# Residue replacements in a minibinder against an ATP synthase epsilon chain

The target was the ATP synthase epsilon chain from Planctomycetia, possibly a single domain of it. In ATP synthases, this subunit belongs to the rotating central stalk.

Target sequence: MNDPRLDLIIRTPRAIIFEGRVDSLRVASETGQVGIRPRMEPLVLAVEPGLVLVKSSGQTTYAGTAGGLLRCDGKQAHFLTPLAVYGSELETVASQLEAALDSPSVELEARETLGRLERSILRELQDSDEKRGQPNGKGV

The binder was a helical minibinder of 89 residues.

Starting design: HKRRKRFSAEVQEFFFELVEMVMELSAESDDDEDLEEVVTSQAEKLVEENGLDDPKVKAIVEIVKEAVEKAGNNPLEFMRLMKKYFVKQ

A model of the two together, with the target as the first chain:
């Protein structure tokens, strides 16, 4: 008897980091941990930097990511992230992620410039009213 | 509590696909100056092929184009800009 599973793909701009059938995964969102399961209602959500737990056949493996966007429709889970490492040992994956994240100096300078623009962009959308950083775009 | 994000599931799906396209295009073009123009052309084609008439779809295309302009080929910064438009359901 075939049990329902998810077709998971984890992708960066340059590579597919993981592709396979899994039983479930757990990701961190800004509001807490989210379980992603077969047959769940379709969603797209933002994932925070950190570890993604991947369960398959009674085993747990790990993806360390810089965060990203996850789409799941109950059959497929598609995780887009700018940076990810994958492995079977938690401590190894966590160390590899930390090492990979130590190269963001150019990104830090870009962040300062882009903060002002975020306010302008958000004004084009219906008010989503998150206080932080958006807000000059509010009220649109 | 319906005031978080107003994008329908269909519009969020389009947004996700557009972000995926940008990430793939940025990897093909290491230092290409015209990434923004390529993104624009492909985004408009995607809108036409999917028959999406929602005015919010046009706003999303503009959001992505401006994010490409600001982040360039830096996918960490691009993704940081994109994540704020999505919330957990």
């Amino acid at each position: 008897m075939n049990d329902p599973r998810l077709d998971l793909i984890i992708r960066t701009p340059r590579a597919i980091i993981f592709e396979g059938r899994v039983d479930s995964l757990r990701v961190a969102s800004e509001t807490g941990q989210v379980g992603i399961r077969p047959r769940m209602e379709p969603l797209v959500l933002a994932v925070e930097p950190g570890l993604v737990l991947v369960k398959s056949s009674g085993q747990t493996t790990y993806a360390g990511t810089a965060g990203g966007l996850l789409r799941c429709d109950g059959k497929q889970a598609h995780f887009l992230t700018p940076l990810a490492v994958y492995g079977s040992e938690l401590e190894t994956v966590a160390s590899q992620l930390e090492a990979a994240l130590d190269s963001p100096s150019v990104e830090l300078e870009a962040r300062e410039t882009l903060g002002r623009l975020e306010r302008s962009i958000l004004r084009e959308l219906q008010d989503s009213d998150e206080k932080r950083g958006q807000p000059n775009g509010k009220g649109v | 509590h319906k005031r978080r994000k107003r994008f329908s599931a269909e519009v969020q799906e389009f947004f996700f696909e557009l972000v995926e396209m940008v990430m793939e295009l940025s990897a093909e073009s290491d230092d290409d100056e015209d990434l923004e123009e390529v993104v624009t052309s492909q985004a408009e084609k995607l809108v036409e092929e999917n028959g999406l008439d929602d005015p919010k779809v046009k706003a999303i295309v503009e959001i992505v184009k401006e994010a490409v302009e600001k982040a360039g080929n830096n996918p960490l910064e691009f993704m940081r800009l994109m994540k704020k438009y999505f919330v957990k359901q």

The site was largely a nonpolar surface formed by target strands, including Val44, Leu69, Leu70 and Leu80, with Pro13 and Pro82 in nearby loops. Charged and polar target residues bordered it: Arg11, Arg71, His78 and Glu48. The starting binder covered this surface with helices 1 and 4. Phe16, Val19 and Met23 of helix 1 and Met79 and Phe86 of helix 4 supplied nonpolar contacts. Glu13, Glu17, Glu20 and Glu24 faced target arginines, and Lys83 paired with target Glu48.

All structures and outcomes reported here were computed, not measured in the laboratory. Each variant was compared with the baseline, meaning the best design up to that point.

## 1. Tryptophan in place of Ala27

The replacement likely made the binder neither tighter nor looser than the baseline. Ala27, on helix 1, had rested against target Pro13 and Arg14; Trp27 kept only Pro13. The predicted pose shifted: binder Leu76 gained target Ala110, while Glu20 lost its salt bridge with Arg11 and Met23 lost Thr81. These gains and losses may have offset one another. The baseline was retained.

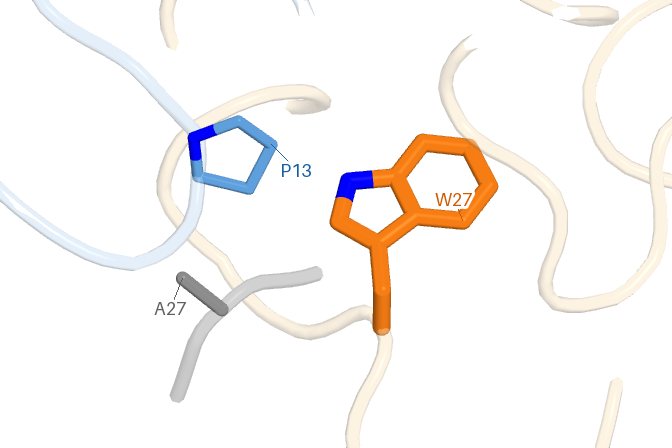
Tryptophan in place of Ala27 (old side chain gray, new one orange) near target Pro13 (blue), with the old binder laid onto the new pose. Dashes in these pictures mark polar contacts in a single prediction; only those that persist from model to model count as bonds in the text.

## 2. Leucine in place of Phe7

Against the baseline, this replacement was predicted to leave the binder unchanged in strength. Residue 7 sat in a loop near the start of the chain and had no steady target contact as either phenylalanine or leucine. Elsewhere, binder Glu24 came to rest against target Arg11. Exchanging one nonpolar side chain for another away from the interface probably mattered little. The baseline stayed in place.

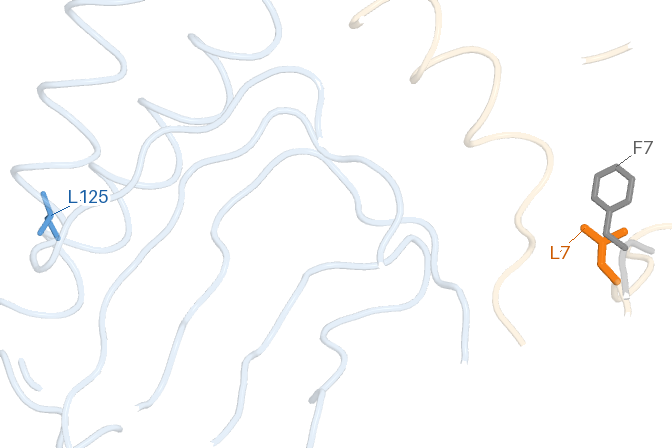
Leucine in place of Phe7, with target Leu125 drawn.

## 3. Alanine in place of Met23, valine in place of Ala59 and phenylalanine in place of Gln89

For this triple variant, the prediction was a loss in affinity. On helix 1, Met23 had touched target Pro13 and Thr81; Ala23 kept only Pro13. Residues 59 and 89 had no steady target contact before or after. The pose also shifted, with binder Val19 losing Leu69, Glu20 losing its packing on Leu80, and Met79 losing Gly68. Alanine's smaller nonpolar surface may have contributed, but the three replacements were not separated. The variant was not carried forward.

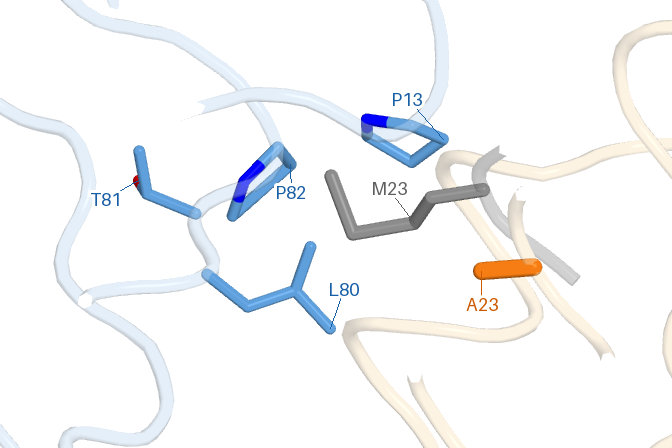
Alanine in place of Met23, with target Pro13, Leu80, Thr81 and Pro82 drawn.

## 4. Glutamate in place of Lys5

The resulting binder was likely on par with the baseline. Position 5 lay in the loop ahead of helix 1, and neither lysine nor glutamate made a steady contact with the target. The replacement reversed the side chain's charge, but with no target partner nearby, that reversal probably had little to act on. The baseline did not change.

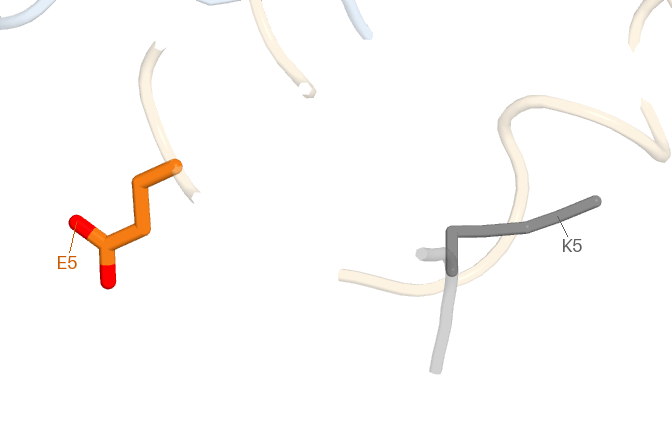
Glutamate in place of Lys5, with the old binder laid onto the new pose and no target residue close enough to be drawn.

## 5. Aspartate in place of Glu17

Set against the baseline, this variant was predicted to be an equivalent binder of the target. Glu17, on helix 1, had formed a salt bridge with target Arg71, and the shorter Asp17 formed one too. Both side chains are negatively charged, which probably explains why the pairing survived. Neighboring Glu13 lost its packing against Arg71. The variant was set aside.

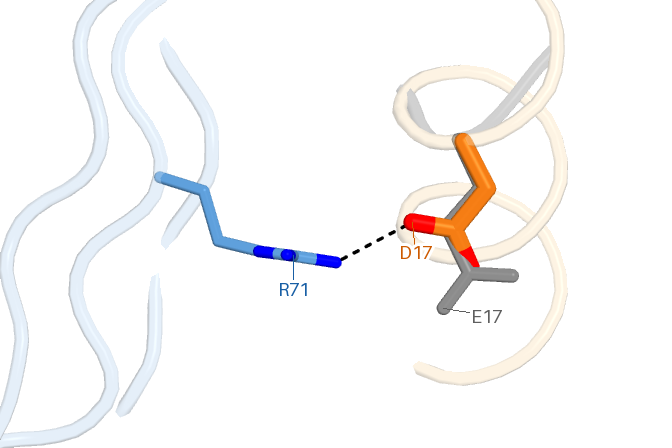
Aspartate in place of Glu17, with target Arg71 drawn.

## 6. Alanine in place of Glu17

This replacement likely made the binder neither tighter nor looser than the baseline. Unlike aspartate, alanine has no charge, and the salt bridge between position 17 and target Arg71 disappeared without a new contact replacing it. Binder Glu13 also paired with Arg71, so the charge at position 17 may have been partly redundant. The baseline still carried Glu17.

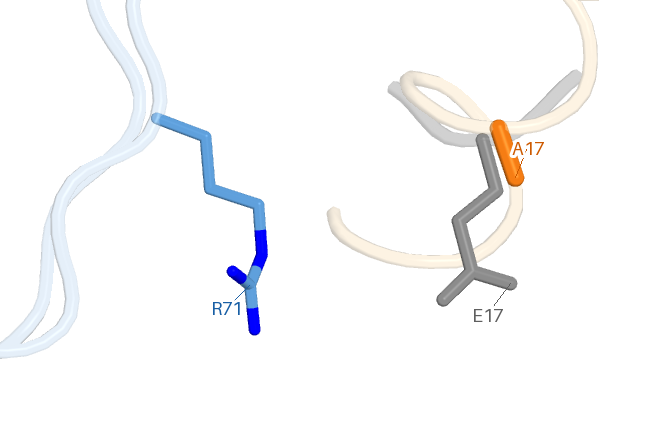
Alanine in place of Glu17, with target Arg71 drawn.

## 7. Asparagine in place of Glu17

Against the baseline, asparagine at position 17 was predicted to leave the binder's strength unchanged. The salt bridge with target Arg71 gave way to a hydrogen bond, as expected when a charged side chain becomes a neutral polar one. The pose shifted, and binder Glu13 lost its packing against Arg71. As with alanine, losing the charge here had no clear predicted cost. Glu17 remained in the baseline.

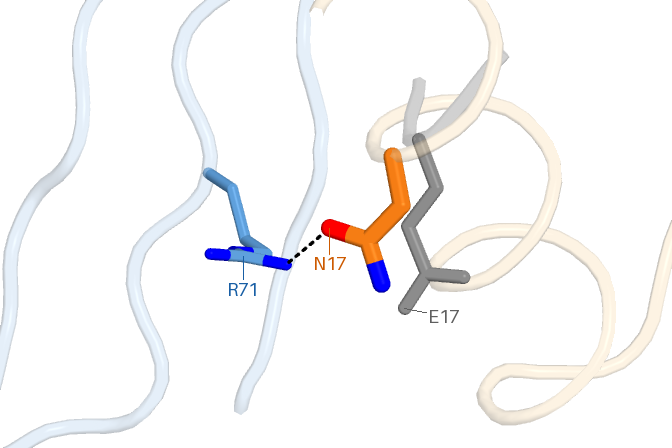
Asparagine in place of Glu17, with target Arg71 drawn.

## 8. Aspartate in place of Phe16, lysine in place of Glu20 and valine in place of Met79

For this triple variant, the prediction was a large loss in affinity. In the baseline, Phe16 had covered target Leu69, Leu70, Arg71, His78 and Leu80. Glu20 had paired with Arg11 and hydrogen-bonded to His78, while Met79 had rested on Gly68, Leu69, Leu80 and Pro82. The variant's placement on the target was too uncertain for its new contacts to be read. Putting a negative charge on a nonpolar patch and a positive one beside an arginine may both have hurt, though their shares cannot be separated. The variant was rejected.

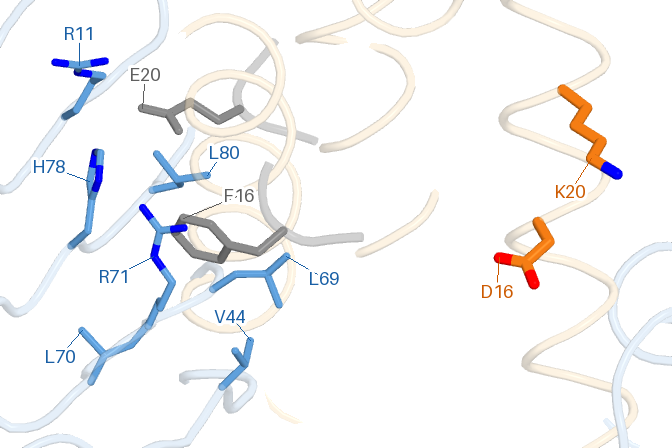
Aspartate in place of Phe16 and lysine in place of Glu20, laid onto the earlier design's pose, with target Arg11, Val44, Leu69, Leu70, Arg71, His78 and Leu80 drawn.

## 9. Glycine in place of Arg4

The resulting binder was likely on par with the baseline. Arg4 sat in the loop before helix 1 without a steady target contact, and Gly4 had none either. The replacement removed both a long side chain and its positive charge, but neither had been engaged with the target, which probably accounts for the flat result. The baseline carried on as before.

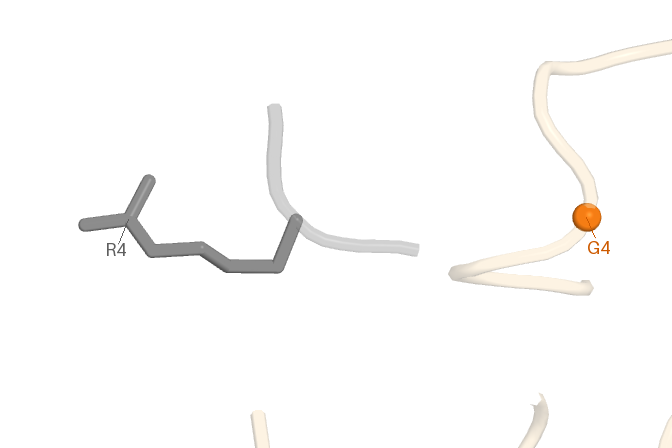
Glycine in place of Arg4, with the old binder laid onto the new pose and no target residue close enough to be drawn.

## 10. Glutamate in place of Ala27, tryptophan in place of Leu81 and valine in place of Gln89

Set against the baseline, this triple variant was predicted to be a weaker binder of the target. Glu27 kept the contacts Ala27 had made with target Pro13 and Arg14, and residues 81 and 89 touched nothing steadily before or after. Elsewhere on helix 4, Met79 lost Leu69, and Lys83 lost its hydrogen bond to the backbone of Val47. Other contacts were gained, including Phe86 with Leu45. The contacts do not show which replacement was responsible. The baseline was kept.

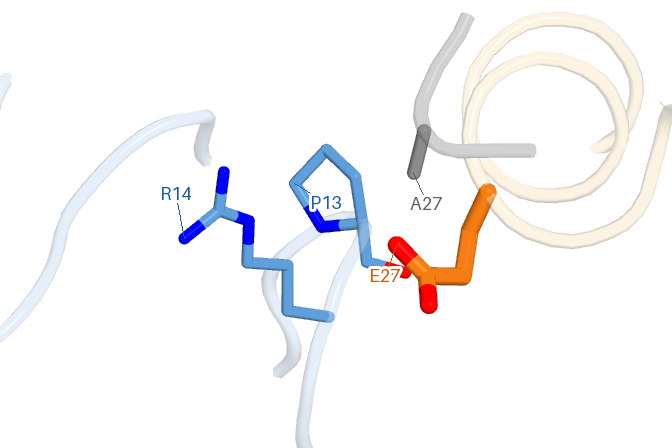
Glutamate in place of Ala27, with target Pro13 and Arg14 drawn.

## 11. Leucine in place of Phe86

This single replacement likely made the binder tighter than the baseline. Phe86, near the end of helix 4, had packed against target Val44 and Leu69; Leu86 instead met Val44, Leu45 and Ala46. The pose shifted, bringing binder Phe15 onto Leu69, though Met23 lost Thr81. Leucine's smaller nonpolar side chain may have suited this stretch of strand better than the bulky aromatic ring. This variant became the new baseline.

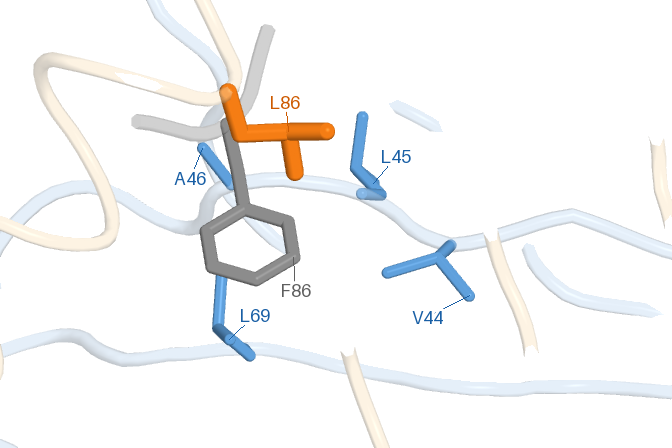
Leucine in place of Phe86, with target Val44, Leu45, Ala46 and Leu69 drawn.

## 12. Alanine in place of Gln12

Against the new baseline, this replacement was predicted to leave the binder unchanged in strength. Gln12, early in helix 1, had rested on target Val44, and the smaller Ala12 did the same. Since Val44 is nonpolar, the polar end of glutamine probably added little there. The baseline kept Gln12.

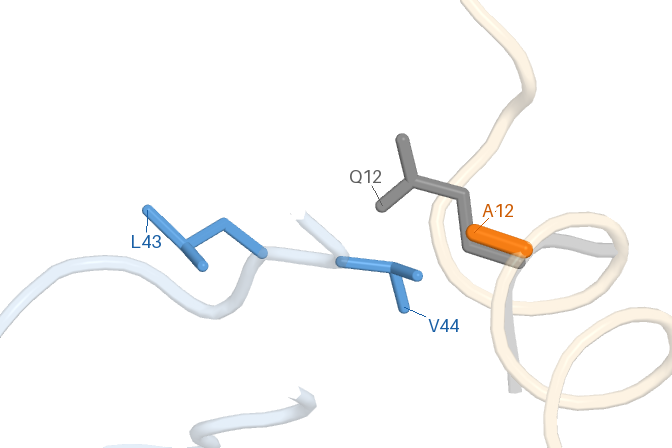
Alanine in place of Gln12, with target Leu43 and Val44 drawn.

## 13. Aspartate in place of Glu17, lysine in place of Glu36 and arginine in place of Val87

For this triple variant, the prediction was a gain in affinity. In this baseline Glu17 had only grazed target Arg71, whereas Asp17 formed a salt bridge with it. Position 36, on helix 2, had no steady target contact with either residue. On helix 4, Val87 had made only slight contact with Glu30 and Ala46; Arg87 packed on Glu30 and formed salt bridges with Glu30 and Glu48. Opposite charges near the end of helix 4 may have helped, but the gain belongs to the set, not to any one member. All three replacements entered the baseline.

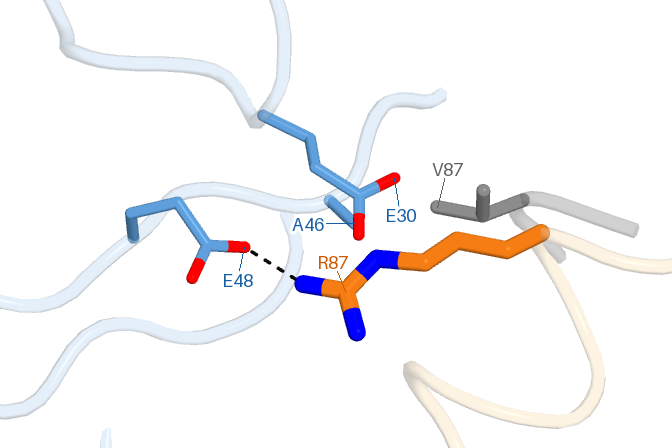
Arginine in place of Val87, with target Glu30, Ala46 and Glu48 drawn.

## 14. Alanine in place of Gln12, phenylalanine in place of Met23 and lysine in place of Glu49

The resulting binder was likely on par with the updated baseline. Ala12 kept the contact with target Val44. Met23 had touched only Pro13, while Phe23 reached Thr12, Pro13, Leu80, Thr81 and Pro82. Position 49 remained without a steady contact. Binder Glu20 lost its salt bridge with Arg11, and Leu76 lost Ala110, which may have offset the wider aromatic contact. None of the three was adopted.

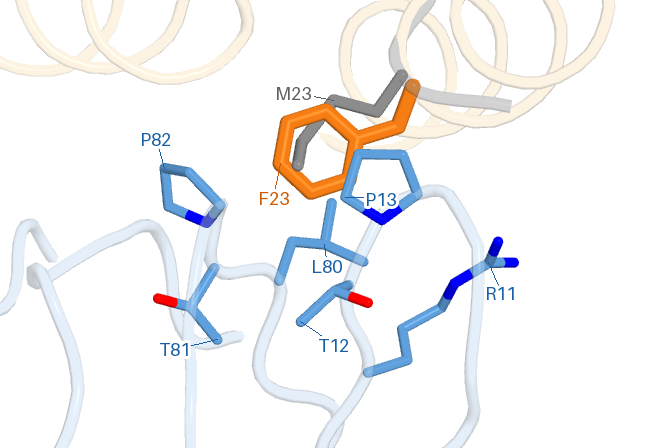
Phenylalanine in place of Met23, with the old binder laid onto the new pose and target Arg11, Thr12, Pro13, Leu80, Thr81 and Pro82 drawn.

## 15. Leucine in place of Phe15, lysine in place of Glu20 and valine in place of Met79

Set against the baseline, this triple variant was predicted to be a much weaker binder of the target. Before the change, Phe15 had packed on Leu69, Glu20 had engaged Arg11, His78 and Leu80, and Met79 had covered Gly68, Leu69, Leu80 and Pro82. The variant could not be placed on the target with confidence, so its contacts cannot be interpreted. Lysine near Arg11 would bring like charges together, a possible contributor, but the replacements were not tested apart. The baseline stood.

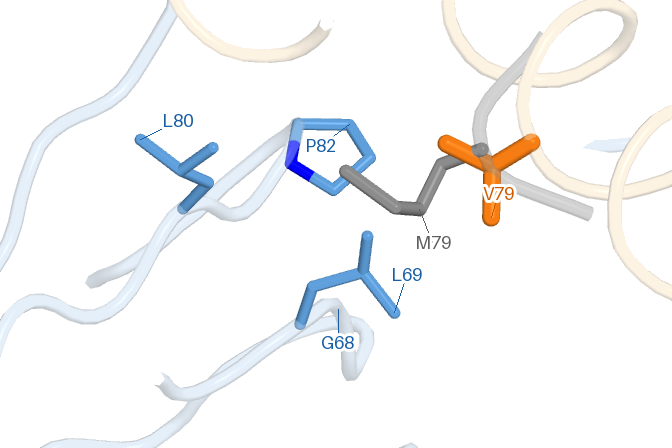
Valine in place of Met79, laid onto the earlier design's pose, with target Gly68, Leu69, Leu80 and Pro82 drawn.

## 16. Alanine in place of Gln12, on the updated baseline

Here the replacement likely made the binder neither tighter nor looser. As in the earlier background, both Gln12 and Ala12 rested on target Val44. The small nonpolar side chain was apparently sufficient for that contact. Gln12 stayed in the baseline.

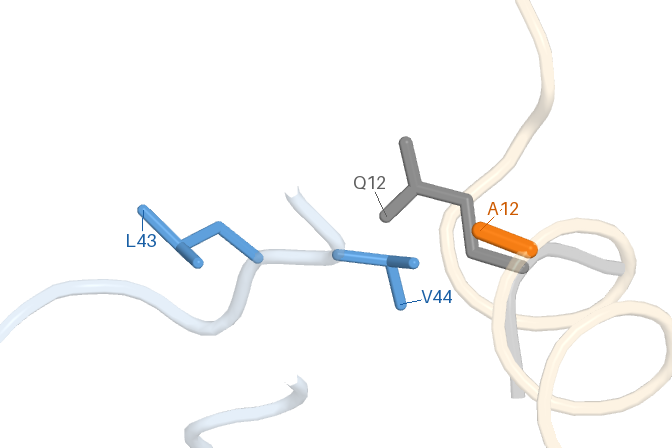
Alanine in place of Gln12 on the updated baseline, with target Leu43 and Val44 drawn.

## 17. Phenylalanine in place of Met23

Against the baseline, phenylalanine alone at position 23 was predicted to leave the binder's strength unchanged. Met23 had touched target Pro13; Phe23 added Leu80, Thr81 and Pro82. The contacts do not explain why this broader reach brought no predicted benefit. Met23 was retained.

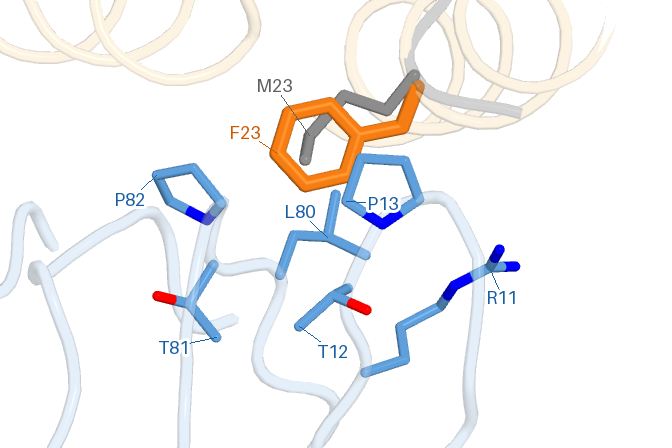
Phenylalanine in place of Met23, with target Arg11, Thr12, Pro13, Leu80, Thr81 and Pro82 drawn.

## 18. Asparagine in place of Phe15

For this single replacement, the prediction was a large loss in affinity. Phe15 had packed on target Leu69, while Asn15 made only slight contact with it. Binder Glu20 lost its hydrogen bond to His78, and Met79 lost both Leu69 and Leu80. A polar side chain is probably a poor match for the nonpolar surface around Leu69. The baseline kept Phe15.

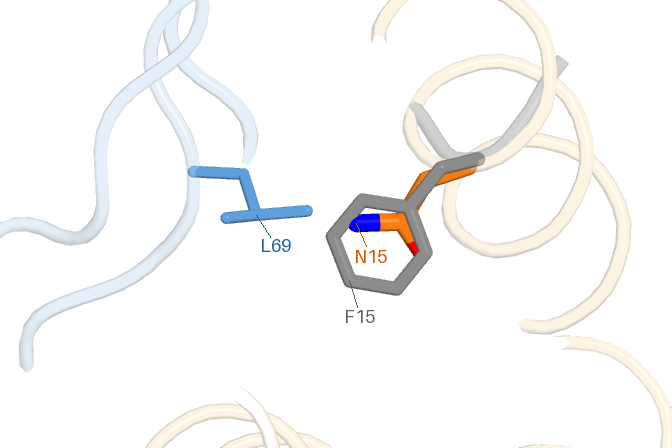
Asparagine in place of Phe15, with target Leu69 drawn.

## 19. Methionine in place of Phe15, phenylalanine in place of Leu76 and alanine in place of Leu86

The resulting binder was likely on par with the baseline. Met15 had only slight contact with target Val44 and Leu69, and Ala86 only grazed Leu69 after losing Val44, Leu45 and Ala46. Phe76, however, met Ala66, Pro82, Leu83 and Ala110, where Leu76 had touched Pro82 and Ala110. The larger aromatic side chain may have compensated for weaker contacts elsewhere, but the trio does not establish this. The baseline was left as it was.

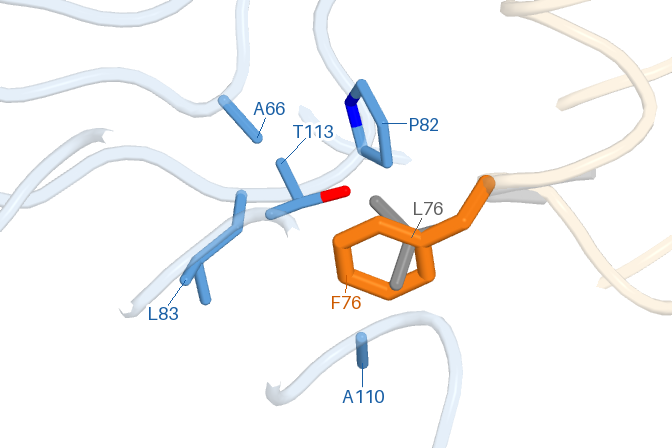
Phenylalanine in place of Leu76, with target Ala66, Pro82, Leu83, Ala110 and Thr113 drawn.

## Final design and what the target wants

The best design was therefore the one carrying Asp17, Lys36, Leu86 and Arg87. It was predicted to bind far better than the starting design.

Final design: HKRRKRFSAEVQEFFFDLVEMVMELSAESDDDEDLKEVVTSQAEKLVEENGLDDPKVKAIVEIVKEAVEKAGNNPLEFMRLMKKYLRKQ

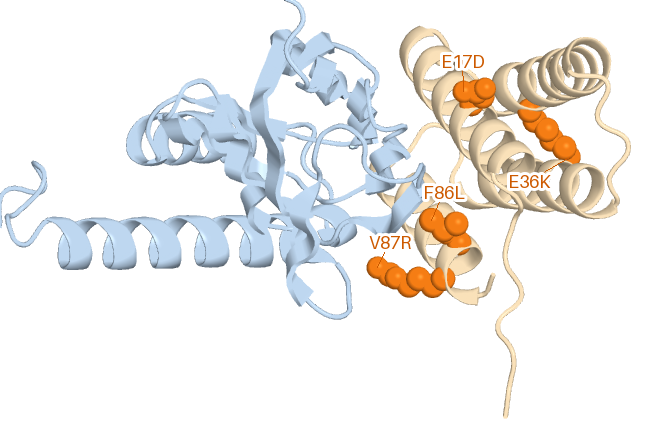
The whole final complex, with the target in pale blue, the binder in pale orange and the side chains that differ from the start as orange spheres.

The predictions favor a nonpolar core on this target. Position 15 carried the clearest warning: asparagine alone was predicted to be very costly, so a nonpolar side chain, with phenylalanine the safest choice, belongs against Leu69. Phe16 and Met79 covered much of the same surface and are worth keeping, although their replacements were tested only in combinations. At position 86, leucine was favored over phenylalanine.

Charge should complement the target's edges. Glu20 faced Arg11 and His78, and lysine there appeared in both variants that lost a confident placement, always alongside other changes. Lys83 paired with Glu48, and Arg87 with Glu30 and Glu48, though arginine's own share of the gain remains unproven. Binder Glu77 lay near target Glu109, a like-charge pairing that was never tested.

Other positions appeared tolerant. Position 17 accepted aspartate, alanine or asparagine in the starting background, position 12 accepted alanine, and position 23 accepted phenylalanine without predicted benefit. Single replacements at positions 4, 5 and 7, away from the interface, changed little. The predictions favor protecting the nonpolar core, matching charges at its rim, and avoiding polar side chains against Leu69.